A binder for this site has to cover exposed hydrophobic side chains while satisfying the polar groups among them, including backbone groups along a strand. The target is a hydrolase from Gammaproteobacteria, possibly just one domain of it, and the binder was an 84-residue miniprotein. All structures and binding outcomes here were predicted by computer, not measured.

Target sequence: MRYRLIAFDLDGTLLNRNKQILPESLTAIRQMQDMGCRIMLVTGRSHREAYAYYQTLALTEPMICCNGSYIYQPAQQQILHPLPLTHLQTEKNTGAGISA

Starting binder sequence: GDDEADAVRRFRRIRELLPKFGEGVIVFFRPNKKGEFRGLVFDPDDPNKARKATFDVSNGKLTVSEDEEIDIEAVAPALAALDQ

Predicted complex (target, then binder):
């Protein structure tokens, strides 16, 4: 089995108590990216709360946000719901016909 | 507690989602002092099973070792609590 995709939790894993990325984790993730690994964040945070870390890590993959409630694709500014919900739809489908 | 229940729910949801992006490992723990990450590799055929994995990057090489298969329902919350 090849590990071409590595998903990291933020709080309690990549972040210390001061909400900063641990130096050893930043170094390791850069090395993984240099070897061609795809890096994803999986987090309990919303995409807005996680975005600064996404940028610091120079990520390009989608983020799994709110503990899997949705996926955020920063390049497309698109939210996708991976599971049926009784009260929510994908934001792109509900935003059709609006400039956003 | 609530953190354990959230971890189980999150793990199950990620188990459903992550394979859509590829074969992968999920890391729940800080690296140890040797720079080794510890995570779980999902079983593609059984949603309740995973294998423990330890990996690091050394000298530009990714090293991964997999350990025994575990039942996520029985072990995942305990693993999250014990590696704190």
């Amino acid at each position: 089995m090849r590990y071409r995709l590595i998903a990291f939790d933020l709080d309690g894993t990549l972040l210390n108590r001061n909400k900063q990325i641990l130096p050893e984790s930043l170094t390791a993730i850069r090395q993984m990216q240099d070897m061609g690994c795809r890096i994803m964040l999986v987090t309990g945070r919303s995409h807005r709360e996680a975005y600064a870390y996404y940028q610091t890590l120079a990520l390009t993959e989608p983020m799994i946000c709110c503990n899997g409630s949705y996926i955020y694709q920063p390049a497309q500014q698109q939210i996708l719901h991976p599971l049926p919900l009784t009260h929510l739809q994908t934001e792109k489908n509900t935003g059709a016909g609006i400039s956003a | 507690g609530d953190d354990e229940a959230d971890a189980v729910r999150r793990f199950r949801r990620i188990r459903e989602l992550l394979p859509k992006f590829g074969e992968g490992v999920i890391v729940f723990f800080r690296p140890n002092k040797k720079g080794e990450f510890r995570g779980l590799v999902f079983d593609p055929d059984d949603p309740n099973k995973a294998r423990k994995a330890t990996f690091d990057v050394s000298n530009g090489k990714l090293t991964v070792s997999e350990d025994e298969e575990i039942d996520i329902e029985a072990v995942a919350p305990a693993l999250a609590a014990l590696d704190q």

The starting design laid its first helix and several strands against the target. Each round mutated the binder and compared the result with the current lead, initially that starting design.

Round 1 put valine in place of Ile14, a helix residue resting on target Val42. The mutation was predicted to be deleterious. Valine reached target Val42 and Ile64, but binder Leu18 lost target Ala7, so shortening the side chain may have disturbed nearby packing.

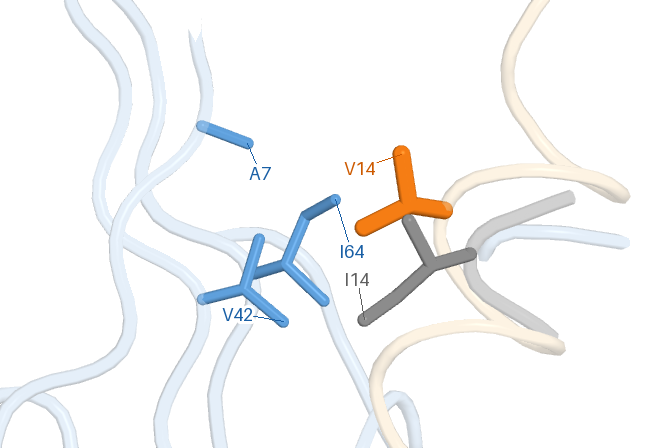
Valine in place of Ile14 near target Ala7, Val42 and Ile64, with the old side chain gray, the new one orange and target residues blue. Each close-up shows one of several predicted models, with close polar atoms joined by dashes; some don't hold up in repeat predictions, and the text doesn't count them.

Round 2 tried arginine in place of Pro31, which lay in the first strand against target Leu22. Predicted affinity was higher, and this became the current lead. The pose shifted, and arginine packed on target Thr13 and hydrogen-bonded to target Ser25. Its long, polar side chain probably suited these hydroxyl-bearing neighbors.

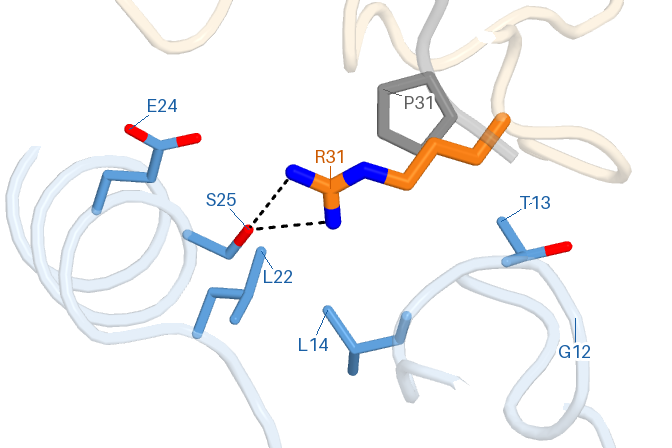
Arginine in place of Pro31 near target Thr13, Leu22 and Ser25, with the old binder laid onto the new pose.

In round 3, alanine stood in place of Arg13, a helix residue touching target Asn67 and Gly68. The variant was expected to be a much weaker binder. Alanine met target Ile64 in a shifted pose, and several contacts elsewhere disappeared. A longer side chain may have been needed to brace the helix.

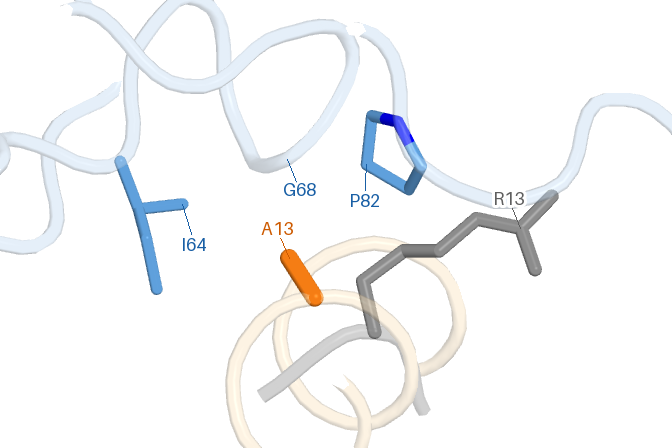
Alanine in place of Arg13 near target Ile64, Gly68 and Pro82, with the old binder laid onto the new pose.

Round 4 placed alanine in place of Arg31, the partner of target Thr13 and Ser25. This was computed to be unfavorable. Alanine only grazed the threonine and made no hydrogen bond, suggesting that arginine had contributed more than the removal of proline.

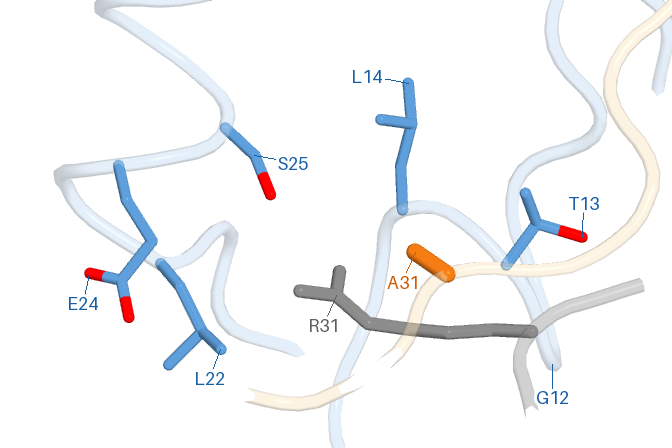
Alanine in place of Arg31 near target Thr13 and Ser25.

Round 5 combined phenylalanine in place of Leu17, which packed from the helix on target Ile64, Ile71 and Pro82, with aspartate in place of Glu66, a loop residue without a steady contact. The model made this variant less likely to bind. Phenylalanine kept only target Ile71, and aspartate found no partner. The rigid ring may have fitted poorly, although neither mutation was tested alone.

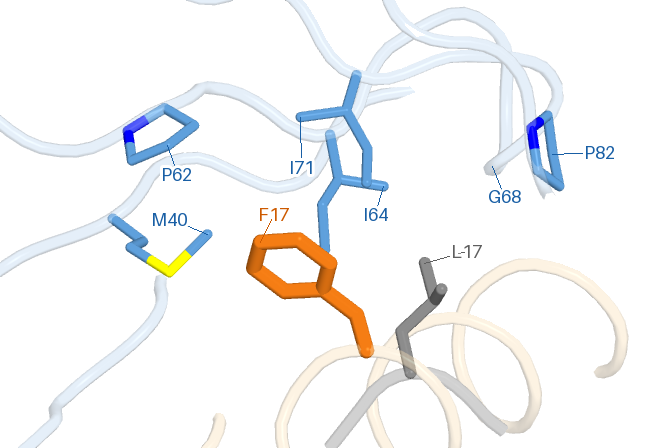
Phenylalanine in place of Leu17 near target Ile64, Ile71 and Pro82.

Round 6 introduced tyrosine in place of Asp2, a helix residue near the like charge of target Asp11, and isoleucine in place of Phe37, which covered target Phe8, Thr13, Leu14 and Ser25 from the second strand. The pair was predicted to be strongly deleterious. Tyrosine made no lasting contact, and isoleucine retained only target Thr13. Losing the ring's coverage plausibly outweighed any relief of repulsion.

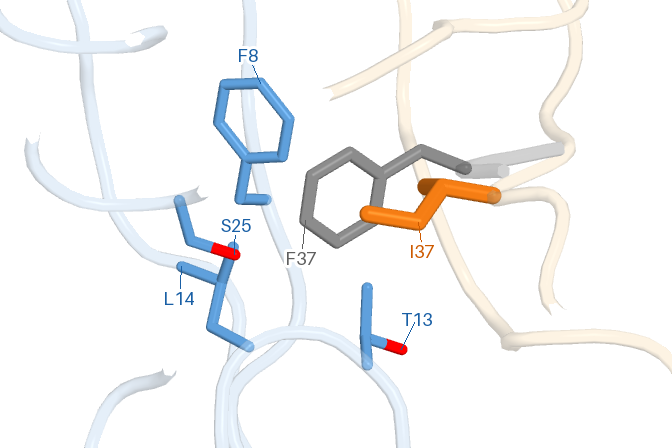
Isoleucine in place of Phe37 near target Phe8, Thr13, Leu14 and Ser25.

Round 7 had glutamine in place of Phe21, a helix residue on target Leu5 and Met40, and glutamate in place of Arg31, which contacted target Thr13 and Ser25. Predicted affinity fell. Glutamine lost the methionine, while glutamate merely brushed target Gly12 and Thr13. Either the reduced hydrophobic packing or the missing hydrogen bond could have been responsible.

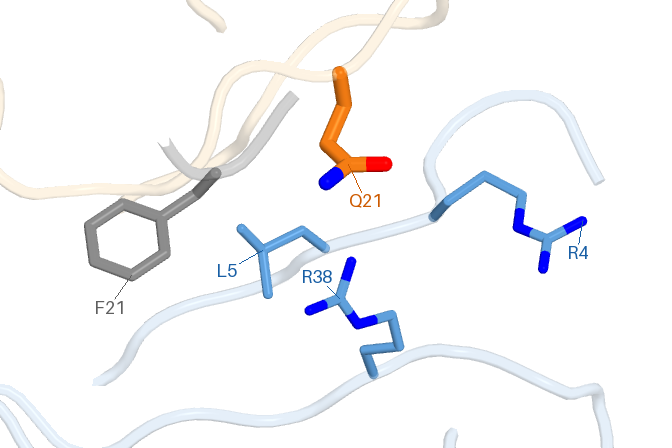
Glutamine in place of Phe21 near target Arg4, Leu5 and Arg38, with the old binder laid onto the new pose.

Round 8 changed the first strand, with methionine in place of Val25 and threonine in place of Val27; the valines had packed on target Leu5 and Ala7, respectively. The result was computed to be highly unfavorable. The pose moved, and both positions traded packing for backbone hydrogen bonds, suggesting that the strand had slipped into a different pairing.

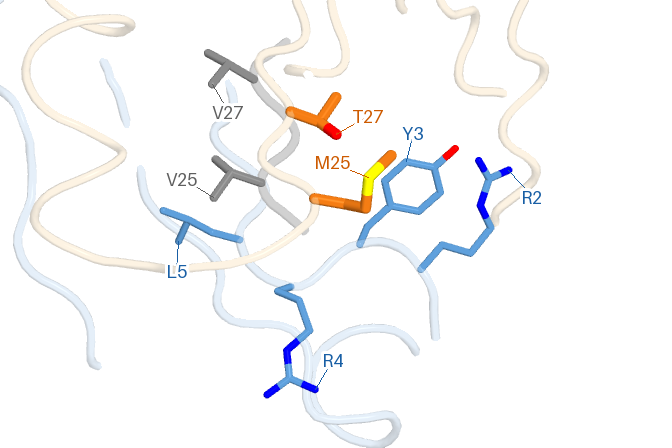
Methionine in place of Val25 and threonine in place of Val27 near target Arg2 to Leu5, with the old binder laid onto the new pose.

Round 9 set leucine in place of Val25, the contact for target Leu5, and histidine in place of Phe28. That ring had packed on target Ile6 and Phe8, its backbone bonding to target Ala7 and Asp9. This design was far less likely to bind, by the model. In an altered pose, histidine contacted only target Asp9, while leucine exchanged packing for a backbone bond to target Leu5. The strand again appeared to have slipped.

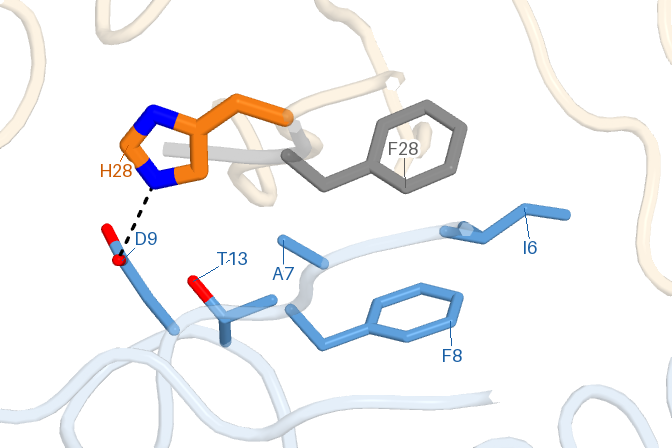
Histidine in place of Phe28 near target Ile6, Phe8 and Asp9.

Round 10 tested leucine in place of Phe28, the residue on target Ile6 and Phe8. A weaker binder was expected. Leucine preserved both contacts and the backbone bonds, so the contacts offered little explanation; perhaps the larger ring filled the space better.

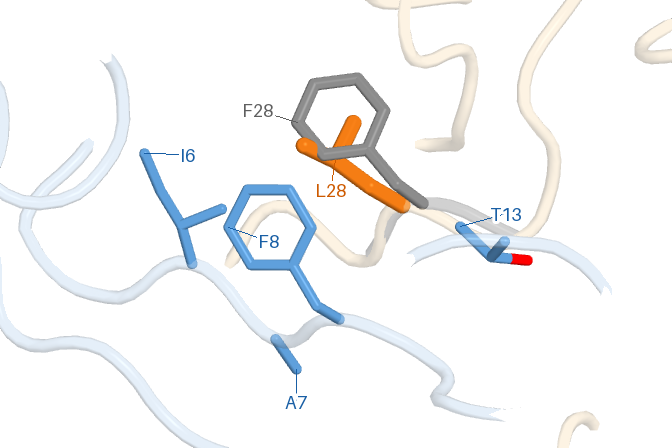
Leucine in place of Phe28 near target Ile6 and Phe8.

Round 11 brought tryptophan in place of Val27, which touched target Ala7, and tyrosine in place of Phe37, which covered target Phe8, Thr13, Leu14 and Ser25. Together they were predicted to be beneficial, and both entered the current lead. With a shift in pose, tryptophan spread over target Ala7, Asp9 and Val42 and hydrogen-bonded to the aspartate. Tyrosine kept the old packing and added a hydrogen bond to target Ser25. Rings carrying polar groups plausibly suited this mixed surface, but their separate contributions were unresolved.

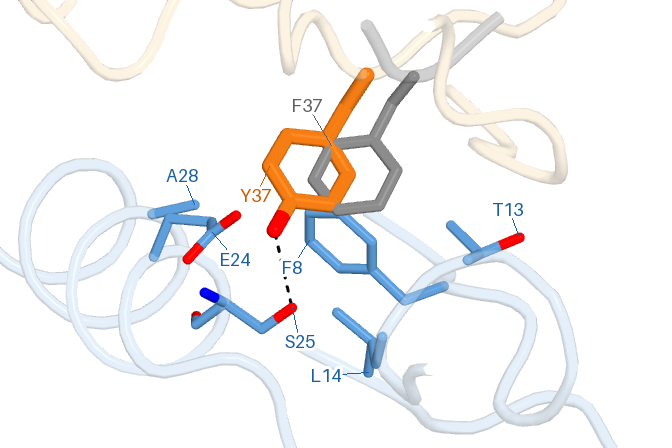
Tyrosine in place of Phe37 near target Phe8, Thr13, Leu14 and Ser25.

Round 12 used leucine in place of Arg13, then resting on target Gly68. The mutation was predicted to be neutral and was not kept. Leucine packed on target Leu83 instead. Considered alongside alanine in round 3, this suggested that bulk mattered more here than charge.

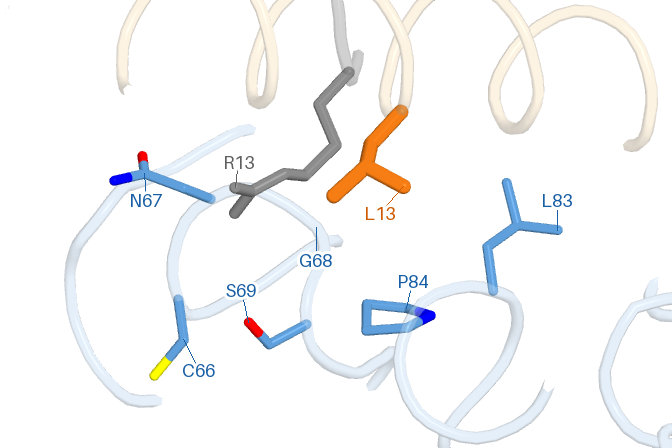
Leucine in place of Arg13 near target Gly68 and Leu83.

Round 13 restored valine in place of Trp27 and proline in place of Arg31. Tryptophan had contacted target Ala7, Asp9 and Val42; arginine had packed on target Thr13 and, in this lead, formed a salt bridge with target Glu24. Predicted affinity was much lower. Valine scarcely reached target Ala7, and proline scarcely reached target Thr13. Losing both polar interactions and their packing at once was the likely cause.

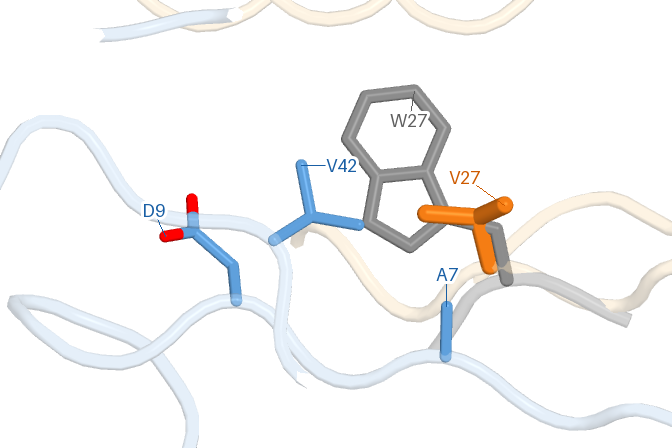
Valine in place of Trp27 near target Ala7, Asp9 and Val42.

Round 14 paired arginine in place of Val8, a helix residue with no steady contact, with tyrosine in place of Phe55, which lay in the third strand against target Ala28 and Met32. The combination was computed to be favorable and became the current lead. Arginine remained without a partner. Tyrosine kept the old contacts, added target Gln31 and Ile98, and hydrogen-bonded to the glutamine, making it the likelier contributor, though it was not tested alone.

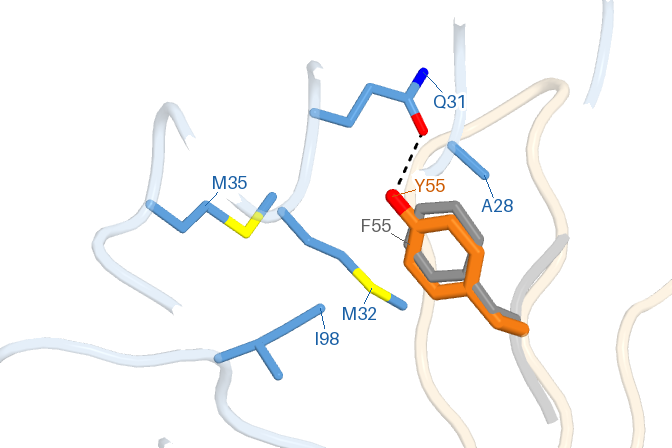
Tyrosine in place of Phe55 near target Ala28, Gln31, Met32 and Ile98.

Round 15 put arginine in place of both Leu17, which packed on target Ile64, Gly68 and Pro82, and Pro19, a helix residue lacking a stable contact. The change was predicted to be deleterious. Binder Arg17 hydrogen-bonded to the backbone of target Gly68, Ser69 and His81, while binder Arg19 found no partner. However, binder Gly24 lost its backbone bonds to the target strand. That loss, or placing a charge among hydrophobic residues, may have outweighed the new bonds.

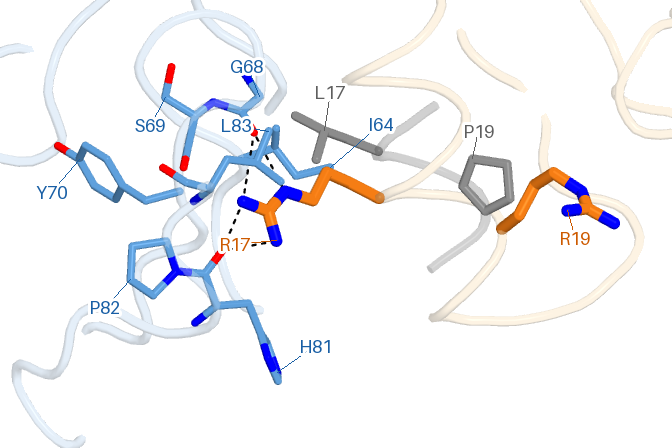
Arginine in place of Leu17 and Pro19, with target Ile64, Gly68, Ser69 and His81 among the residues drawn.

Round 16 tried alanine in place of Val25, on target Leu5, and in place of Val64, a fourth-strand residue on target Tyr3 and Ala100. The variant was expected to bind more weakly. Binder Ala25 still touched the leucine, but binder Ala64 hardly reached the tyrosine. The smaller side chains probably buried less hydrophobic surface.

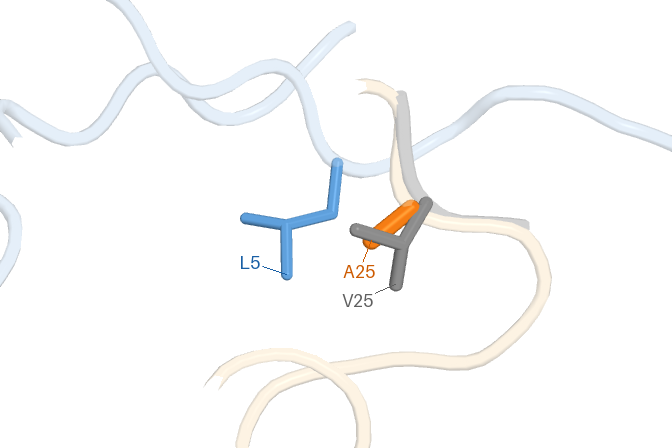
Alanine in place of Val25 beside target Leu5.

Round 17 featured glutamine in place of Lys20, a helix residue on target Leu85, and proline in place of Val57, a loop residue that packed on target Thr27 and Ala28 and made a backbone hydrogen bond to target Gln31. Predicted affinity was essentially unchanged, and the current lead stayed. Glutamine had no steady contact, while proline kept the alanine contact and the hydrogen bond. The lost contacts were apparently minor.

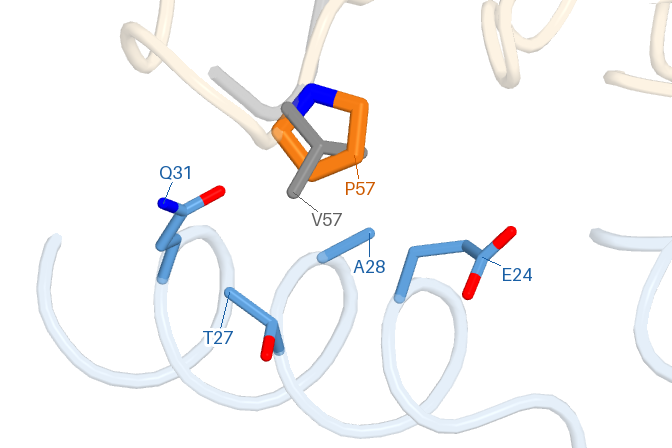
Proline in place of Val57 near target Thr27, Ala28 and Gln31.

Round 18 combined glutamine in place of Gly22, a loop residue grazing target Leu5 and Arg38, with valine in place of Trp27, the partner of target Ala7, Asp9 and Val42. The model rated it about equally likely to bind, and neither mutation was kept. Glutamine brushed target Arg4, valine packed only on target Ala7, and binder Phe21 changed partners. Tryptophan therefore seemed dispensable in this setting, unless glutamine compensated, hinting that losing binder Arg31 explained much of round 13.

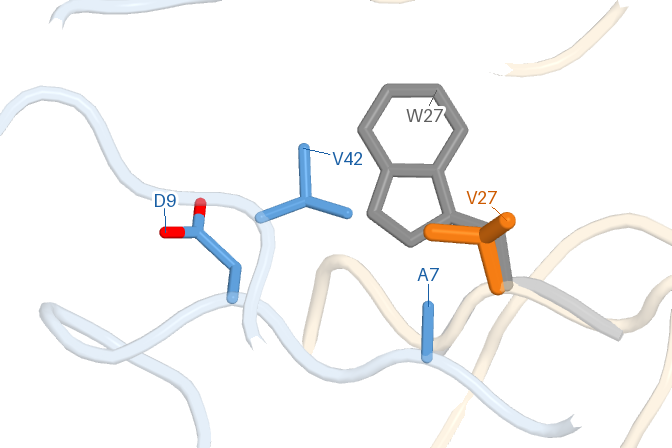
Valine in place of Trp27 near target Ala7, Asp9 and Val42.

The best design overall came from round 14, carrying Arg8, Trp27, Arg31, Tyr37 and Tyr55. It had a confidently modelled interface and was expected to be a much stronger binder than the starting design.

Final binder sequence: GDDEADARRRFRRIRELLPKFGEGVIWFFRRNKKGEYRGLVFDPDDPNKARKATYDVSNGKLTVSEDEEIDIEAVAPALAALDQ

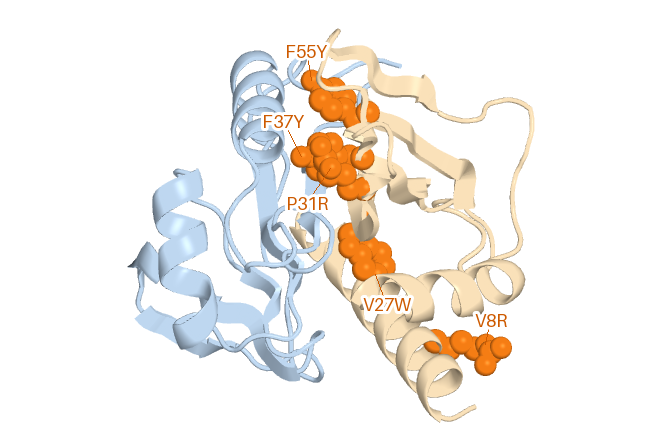
The whole final complex, with the target pale blue, the binder pale orange and side chains that differ from the start as orange spheres.

For this target, the predictions favored a binder strand paired with the target backbone from Arg4 to Asp9, with valine at binder position 25 and phenylalanine at 28 packing alongside. On the binder's helix, they favored hydrophobic Ile14, Leu17 and Phe21 against the target patch containing Met40, Val42 and Ile64, plus a sizeable side chain at 13. Binder Arg10 supplied a salt bridge to target Asp9 but was never varied.

Near polar target residues, the predictions favored arginine at binder position 31, by target Glu24 and Ser25, and tyrosines at 37 and 55, bonding to target Ser25 and Gln31. The tyrosines were tested only alongside other mutations, and the case for tryptophan at 27 was less certain. The predictions argued against shrinking well-packed side chains, including binder Val64, against polar replacements at binder positions 17, 21 and 28, and against changes that disturbed the strand pairing, even when they added hydrogen bonds.